# Shaping a minibinder for a small secreted Penicillium protein

The target is a small secreted protein from Penicillium, or possibly one domain of it. Its site is a patch of strands and neighboring loops, where small polar side chains lie among aromatic ones.

Target sequence: MQISQLLLATGLFASSIFAAPIANSDWTIRDMKRVCNSENTSCTWTFGIDSGSGITDCTYVVEADDASHADGGLSKCGEYSVSSGWSGQFDPTNGFTTFSVVNDETRQQIWPGYEDSQLVSGEVVKPDQSYPPTALP

The starting binder, 77 residues long: SRLEELLEELRRKSEELDRLFEEYFAAVREYKRLEREAPGELEAAEARLERMKQDIFRVHAQVMDVIFEIEAVLAAQ

Predicted structure:
Amino acid sequence: MQISQLLLATGLFASSIFAAPIANSDWTIRDMKRVCNSENTSCTWTFGIDSGSGITDCTYVVEADDASHADGGLSKCGEYSVSSGWSGQFDPTNGFTTFSVVNDETRQQIWPGYEDSQLVSGEVVKPDQSYPPTALP
Amino acid sequence: SRLEELLEELRRKSEELDRLFEEYFAAVREYKRLEREAPGELEAAEARLERMKQDIFRVHAQVMDVIFEIEAVLAAQ
């Protein structure tokens, strides 16, 4: 299956981490998309955080020169604290953005990740991506 | 000091991330070999690559968390 091998090699598919001991209550990031302005000075990420007790909608804005390749600061989405960083260190032509999503009440977190190729033209990332949460100490 | 602890943690996490990328690209080469020589093993190899990619994403996010904390410490000085 050459097409699915290429898709995996380019990172077009995402899946949850399977081996985590707390996978029974995975959090799902729903309807992730990123829309950047034409000058690439502002990128708006929209997504839902679904920890199983309801969906928290988040709008997360990164403002910087070359905003699609910039780190985002800490901001709040309901009970969650969210931050992000971009890396092109190993492939500058298809970098990736990772998030830290922390539930401030339960002290659990996930680390979602998205490759630049998943975010083309501001399309919603499908399928939704799920992650087992990890407790903070 | 707190800053010294964070800088050491940054060094350790950055080295882990570098190693994970080296391992990932080695696994991509093995995947391409299996395409030619043992296509019945491709599903397992795909799952392995996906797990390694998720590990890379997790550790990168952890590096960014340390960087943001360093910035906060420096801004408080």

The binder's first helix rests on target F90 and F96, while its second crosses the strands and reaches target W111. Every structure here, and every gain, loss or tie, is a computed estimate rather than a measurement.

## Y to L at position 24 and F to K at position 25

In the first helix, binder Y24 has no steady contact and F25 lies against target F90. What happens when they become leucine and lysine?

The mutant ranks better and becomes the current lead. Both new side chains touch target F90. The binder shifts, its D18 hydrogen bonding to target Q89 and its I56 meeting target F96, while its F68 leaves target S84. Leucine may fit beside F90 more easily than tyrosine, but this pair cannot show which replacement helps.

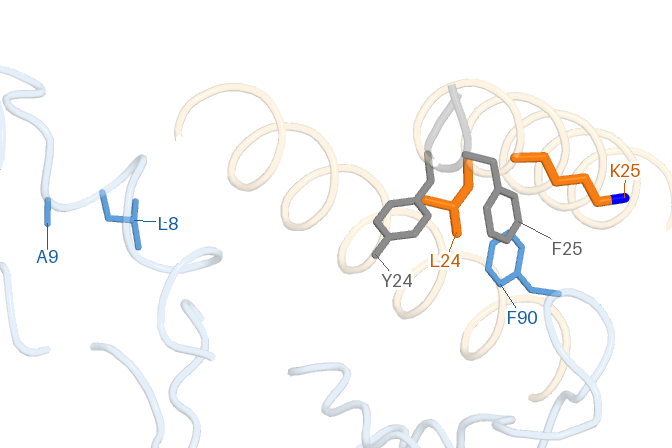
Y to L at position 24 and F to K at position 25 near target L8, A9 and F90, with old side chains gray, new ones orange and target residues blue. Only one of the repeated predictions is pictured each time, with dashes for its possible hydrogen bonds; the text counts only contacts that most of the models share.

## A to E at position 44

Binder A44, in the second helix, has no lasting contact with the target. Does glutamate here matter?

The replacement is predicted to be harmless, ranking about level, and the current lead stays. E44 finds no partner either, which probably explains the tie.

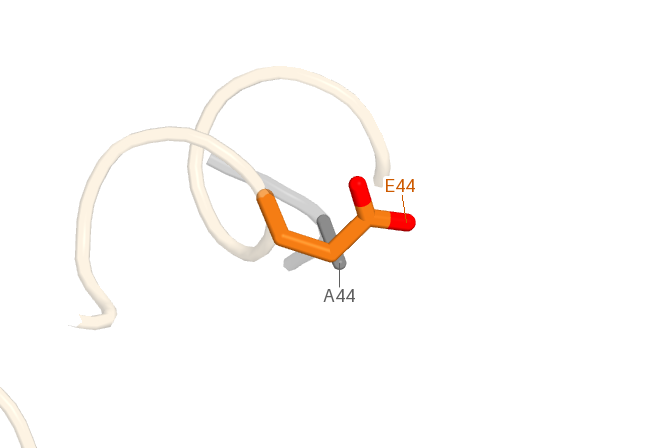
A to E at position 44, with no target residue close enough to draw.

## L to V at position 24 and F to A at position 68

Binder L24 touches target F90, and binder F68 rests on target D71 and S83. How does shrinking both fare?

This mutant ranks far worse and is dropped. V24 still reaches F90, but A68 has no steady contact. Losing the ring is a plausible cause, though the shorter valine may contribute.

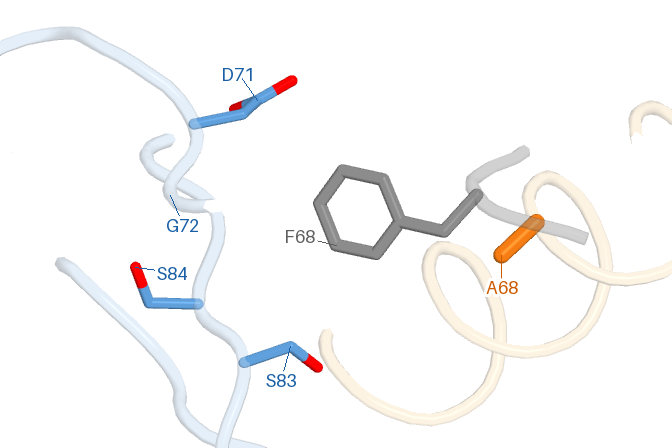
F to A at position 68, near target D71, G72, S83 and S84.

## K to V at position 25

Binder K25 lies against target F90. What does valine do in its place?

It is predicted to destabilize the complex, so lysine stays. V25 still touches F90 in a shifted pose, and the contacts leave the loss unexplained. Valine's lower preference for helices may play a part.

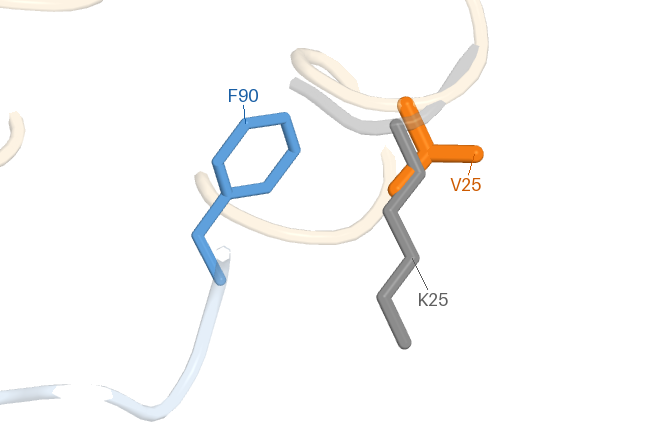
K to V at position 25, beside target F90.

## K to F at position 25 and A to G at position 61

Binder K25 meets target F90, and binder A61 meets target W111. What follows from phenylalanine at the first and glycine at the second?

The pair is predicted to be very harmful and is discarded. F25 keeps the F90 contact, while G61 only grazes target T98 and W111. The pose moves, and binder D65 gains hydrogen bonds to target Q109 and W111. Glycine may leave a gap and loosen the helix, but its effect cannot be separated from that of F25.

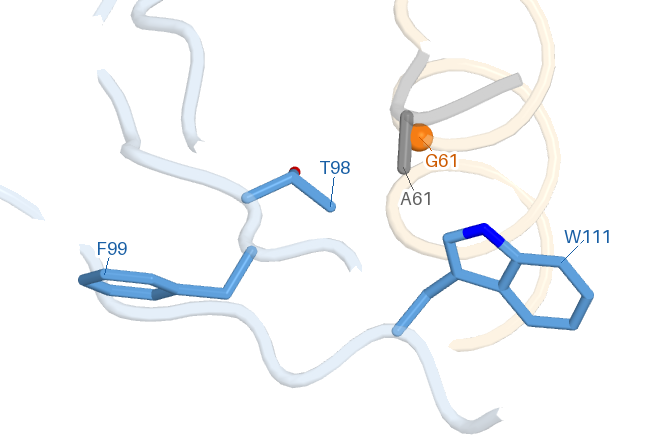
A to G at position 61, near target T98, F99 and W111.

## I to M at position 56

In the second helix, binder I56 sits against target F96. How does unbranched methionine compare?

It ranks worse, and isoleucine remains. M56 still touches F96, but the binder shifts and its F21 loses that ring. Binder D65 again bonds to target Q109 and W111. The lost aromatic packing may outweigh those bonds.

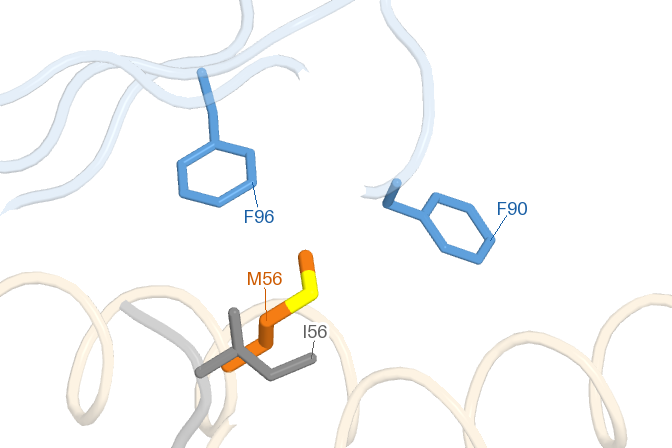
I to M at position 56, near target F90 and F96.

## F to L at position 21

Binder F21 contacts target Q89, F90 and F96. Can leucine do the same job?

The replacement is predicted to be harmful and is not kept. In the altered pose, L21 retains Q89 and F90 but misses F96. The larger ring seems needed to span both target phenylalanines.

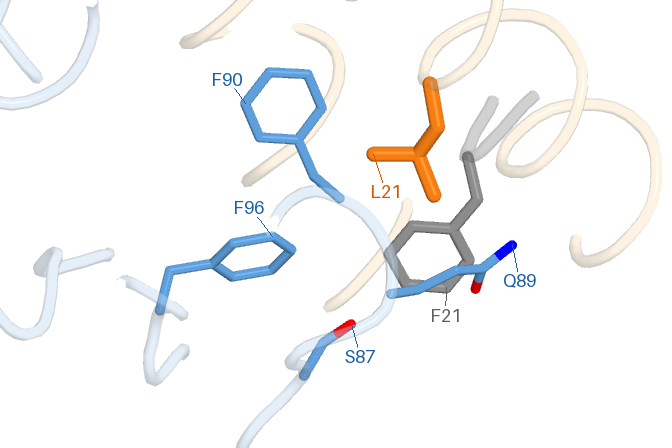
F to L at position 21, near target S87, Q89, F90 and F96.

## K to S at position 53 and Q to H at position 54

Binder K53 forms a salt bridge with target E115, and binder Q54 just brushes target Y131. What do serine and histidine bring?

The mutant ranks far worse, leaving the current lead in place. It cannot be placed on the target with confidence, so its contacts are unknown. Serine cannot form the salt bridge, but either replacement could be responsible.

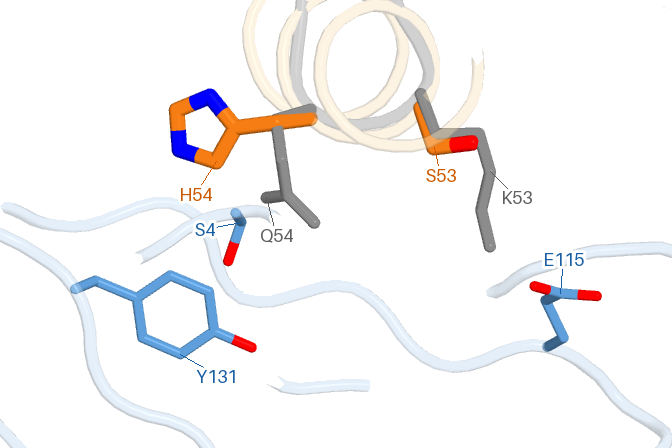
K to S at position 53 and Q to H at position 54, laid onto the earlier design's pose near target S4, E115 and Y131.

## K to F at position 53

What if binder K53, the partner of target E115, becomes phenylalanine?

This is predicted to destabilize the complex, and lysine is retained. F53 packs against target L12, F13, I17 and F18, a hydrophobic stretch near the N terminus that binder Q54 and F57 also meet. As the pose changes, binder F57, Q62 and D65 lose target T98, W111 and S100, respectively. The new packing apparently does not repay the lost contacts.

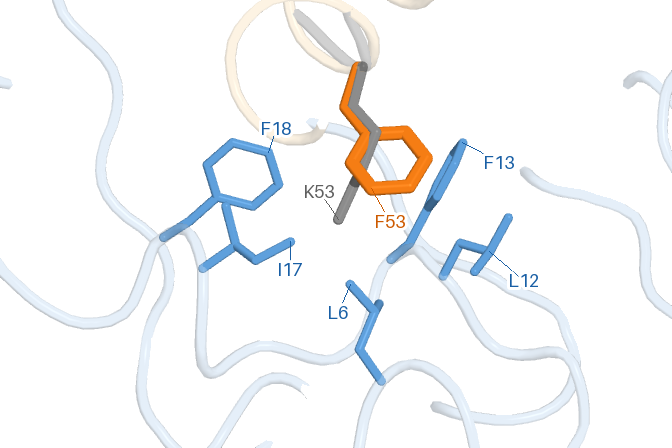
K to F at position 53, with the old binder laid onto the new pose near target L6, L12, F13, I17 and F18.

## A to W at position 61

Binder A61 touches only target W111. How does tryptophan fare here?

It ranks far worse and is set aside. W61 reaches target S83, S84, T98, F99, S100 and W111, with a hydrogen bond to T98. However, binder I56, H60 and Q62 lose target F96, W86 and W111, respectively. The rigid ring probably pushes the helix out of position.

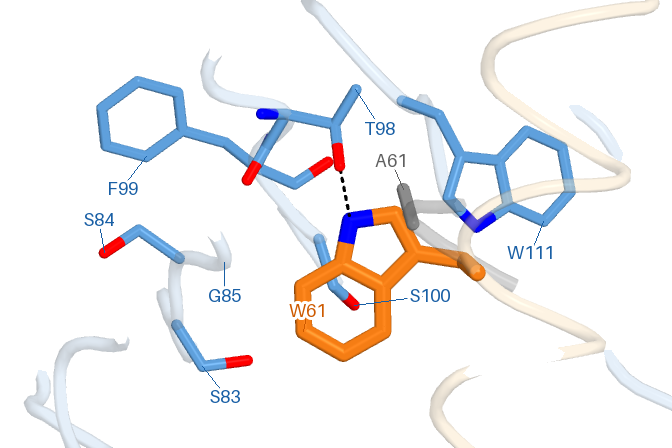
A to W at position 61, among target S83, S84, G85, T98, F99, S100 and W111.

## K to R at position 32 and F to R at position 57

Binder K32 has no steady partner, whereas binder F57 rests on target F96, T98 and G113. What is the effect of arginine at both?

The pair is predicted to stabilize the complex, and this mutant becomes the current lead. R32 makes no steady contact. R57 lies against target T98, W111 and Y131 and hydrogen bonds to the W111 backbone. The pose shifts, costing binder K53 its salt bridge, H60 its contact with target S87, and Q62 its contact with target W111. Arginine can both stack on rings and donate hydrogen bonds, which may suit this spot, though R32 could share the credit.

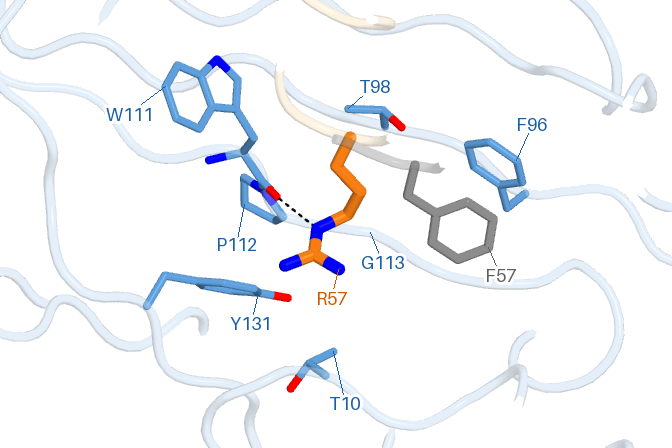
F to R at position 57, near target T10, F96, T98, W111, P112, G113 and Y131.

## R to I at position 57 and A to V at position 61

Binder R57 touches target T98, W111 and Y131, and binder A61 also meets W111. How do branched hydrophobic side chains compare?

They are predicted to be very harmful and are rejected. No reliable pose emerges. Isoleucine cannot make arginine's hydrogen bond, and valine may crowd the interface close to the helix, but neither is tested alone.

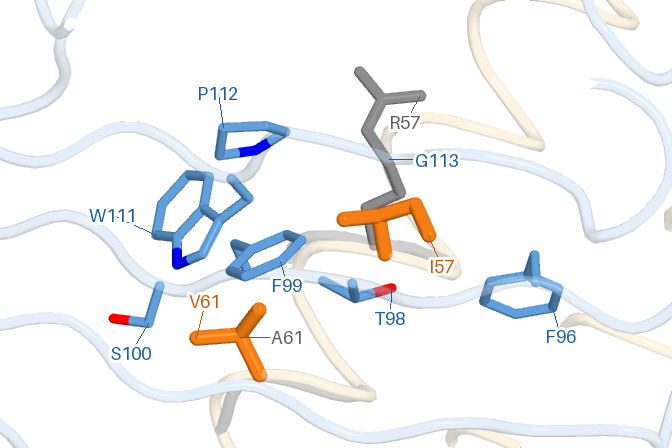
R to I at position 57 and A to V at position 61, laid onto the earlier design's pose near target F96, T98, F99, S100, W111, P112 and G113.

## D to Q at position 18 and F to Y at position 68

Binder D18 hydrogen bonds to target Q89, and binder F68 touches target S83. What changes with glutamine and tyrosine?

The mutant ranks worse, so neither is adopted. Q18 keeps the Q89 bond, while Y68 bonds to the backbone of target G72 and S84 in a shifted pose. Those bonds may not repay the cost of burying a hydroxyl, or the lost charge at position 18 may matter.

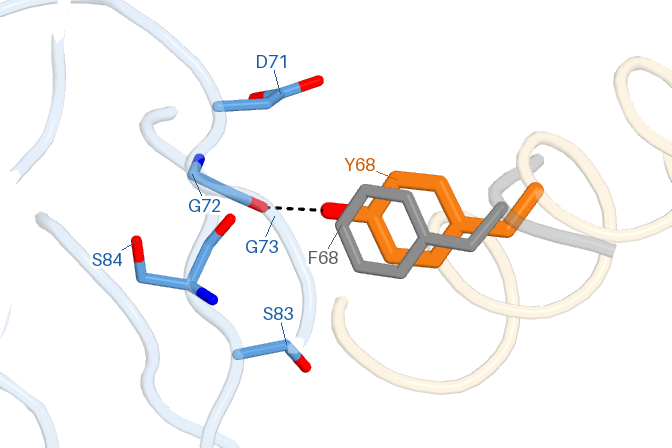
F to Y at position 68, near target D71, G72, G73, S83 and S84.

## R to V at position 32

Binder R32 has no lasting target contact. Does valine make a difference?

It is predicted to destabilize the complex, and arginine stays. V32 is also out of contact, yet the binder moves and its F68 loses target S83. The effect is probably indirect, perhaps through helix stability or charge.

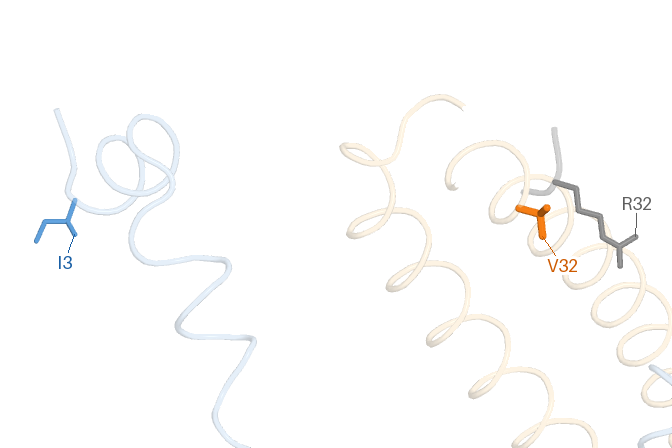
R to V at position 32, near target I3.

## L to Y at position 24

Binder L24 packs against target F90. What happens when the starting tyrosine returns?

The mutant ranks far worse, has no dependable pose and is dropped. This single replacement supports a role for leucine in the earlier paired gain. Tyrosine may be too bulky or polar to settle beside F90.

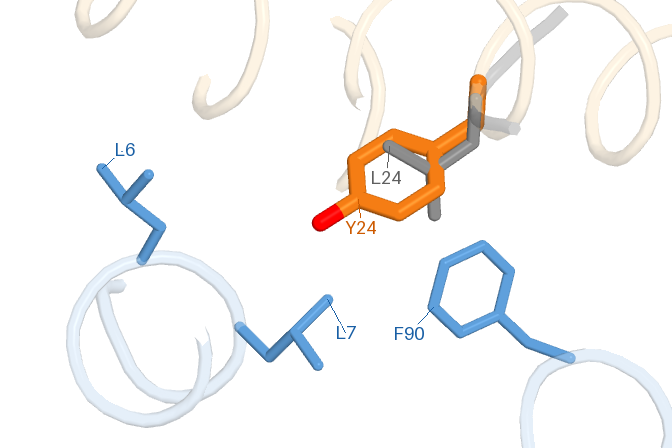
L to Y at position 24, laid onto the earlier design's pose near target L6, L7 and F90.

## A to M at position 61

Binder A61 still rests on target W111. How does methionine fare here?

It is predicted to be helpful, and the mutant becomes the current lead. M61 contacts target S83, S84, T98, F99, S100 and W111. With a shift in pose, binder L24 gains target F13 and binder K53 bonds to the backbone of target G11 and L12, while binder I56 leaves target F96. Methionine reaches the same residues as tryptophan did, and its flexibility probably lets it fit with less strain, although tryptophan was tested before R32 and R57 arrived.

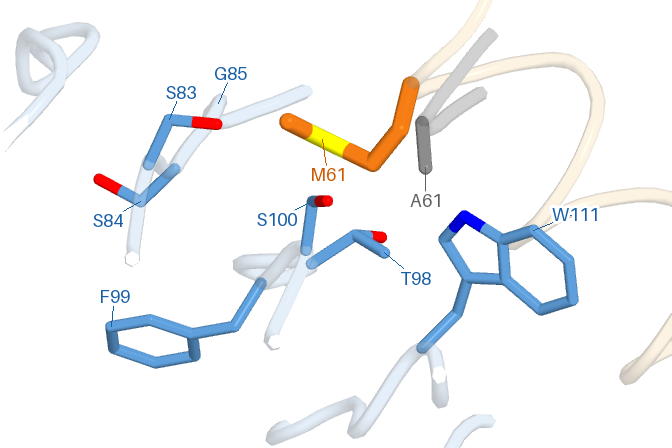
A to M at position 61, among target S83, S84, G85, T98, F99, S100 and W111.

## What this target wants from a binder

The best design is the M61 mutant, which also carries L24, K25, R32 and R57. It ranks far better than the start, and its predicted interface is confident.

Final sequence: SRLEELLEELRRKSEELDRLFEELKAAVREYRRLEREAPGELEAAEARLERMKQDIRRVHMQVMDVIFEIEAVLAAQ

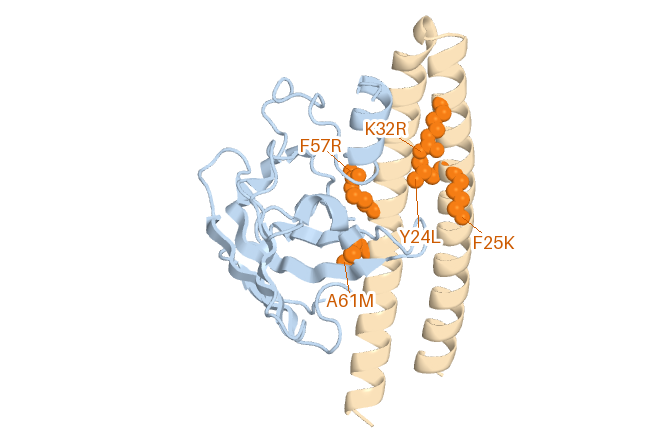
The whole final complex, with the target pale blue, the binder pale orange and side chains that differ from the start as orange spheres.

On the first helix, the predictions favor an aromatic F21 spanning target F90 and F96, with a medium-sized hydrophobic L24 against target F90 and F13. Long, charged side chains do better than valine at binder positions 25 and 32.

On the second helix, they favor a flexible, hydrophobic M61 between the target's strands and W111. They also favor lysine at 53 and isoleucine at 56, which end up against the target's N-terminal stretch. Paired replacements give less direct support for R57 beside target W111 and Y131, and for F68 on target S83. Binder H60 and M64 also lie on the strands but are never varied.

The predictions argue against tyrosine at binder position 24, leucine at 21, phenylalanine at 53 and tryptophan at 61. Glycine or valine at 61 and alanine at 68 are suspect, though each is tested only in a pair. Added contacts alone are a poor guide, since several mutants gain them and still rank worse.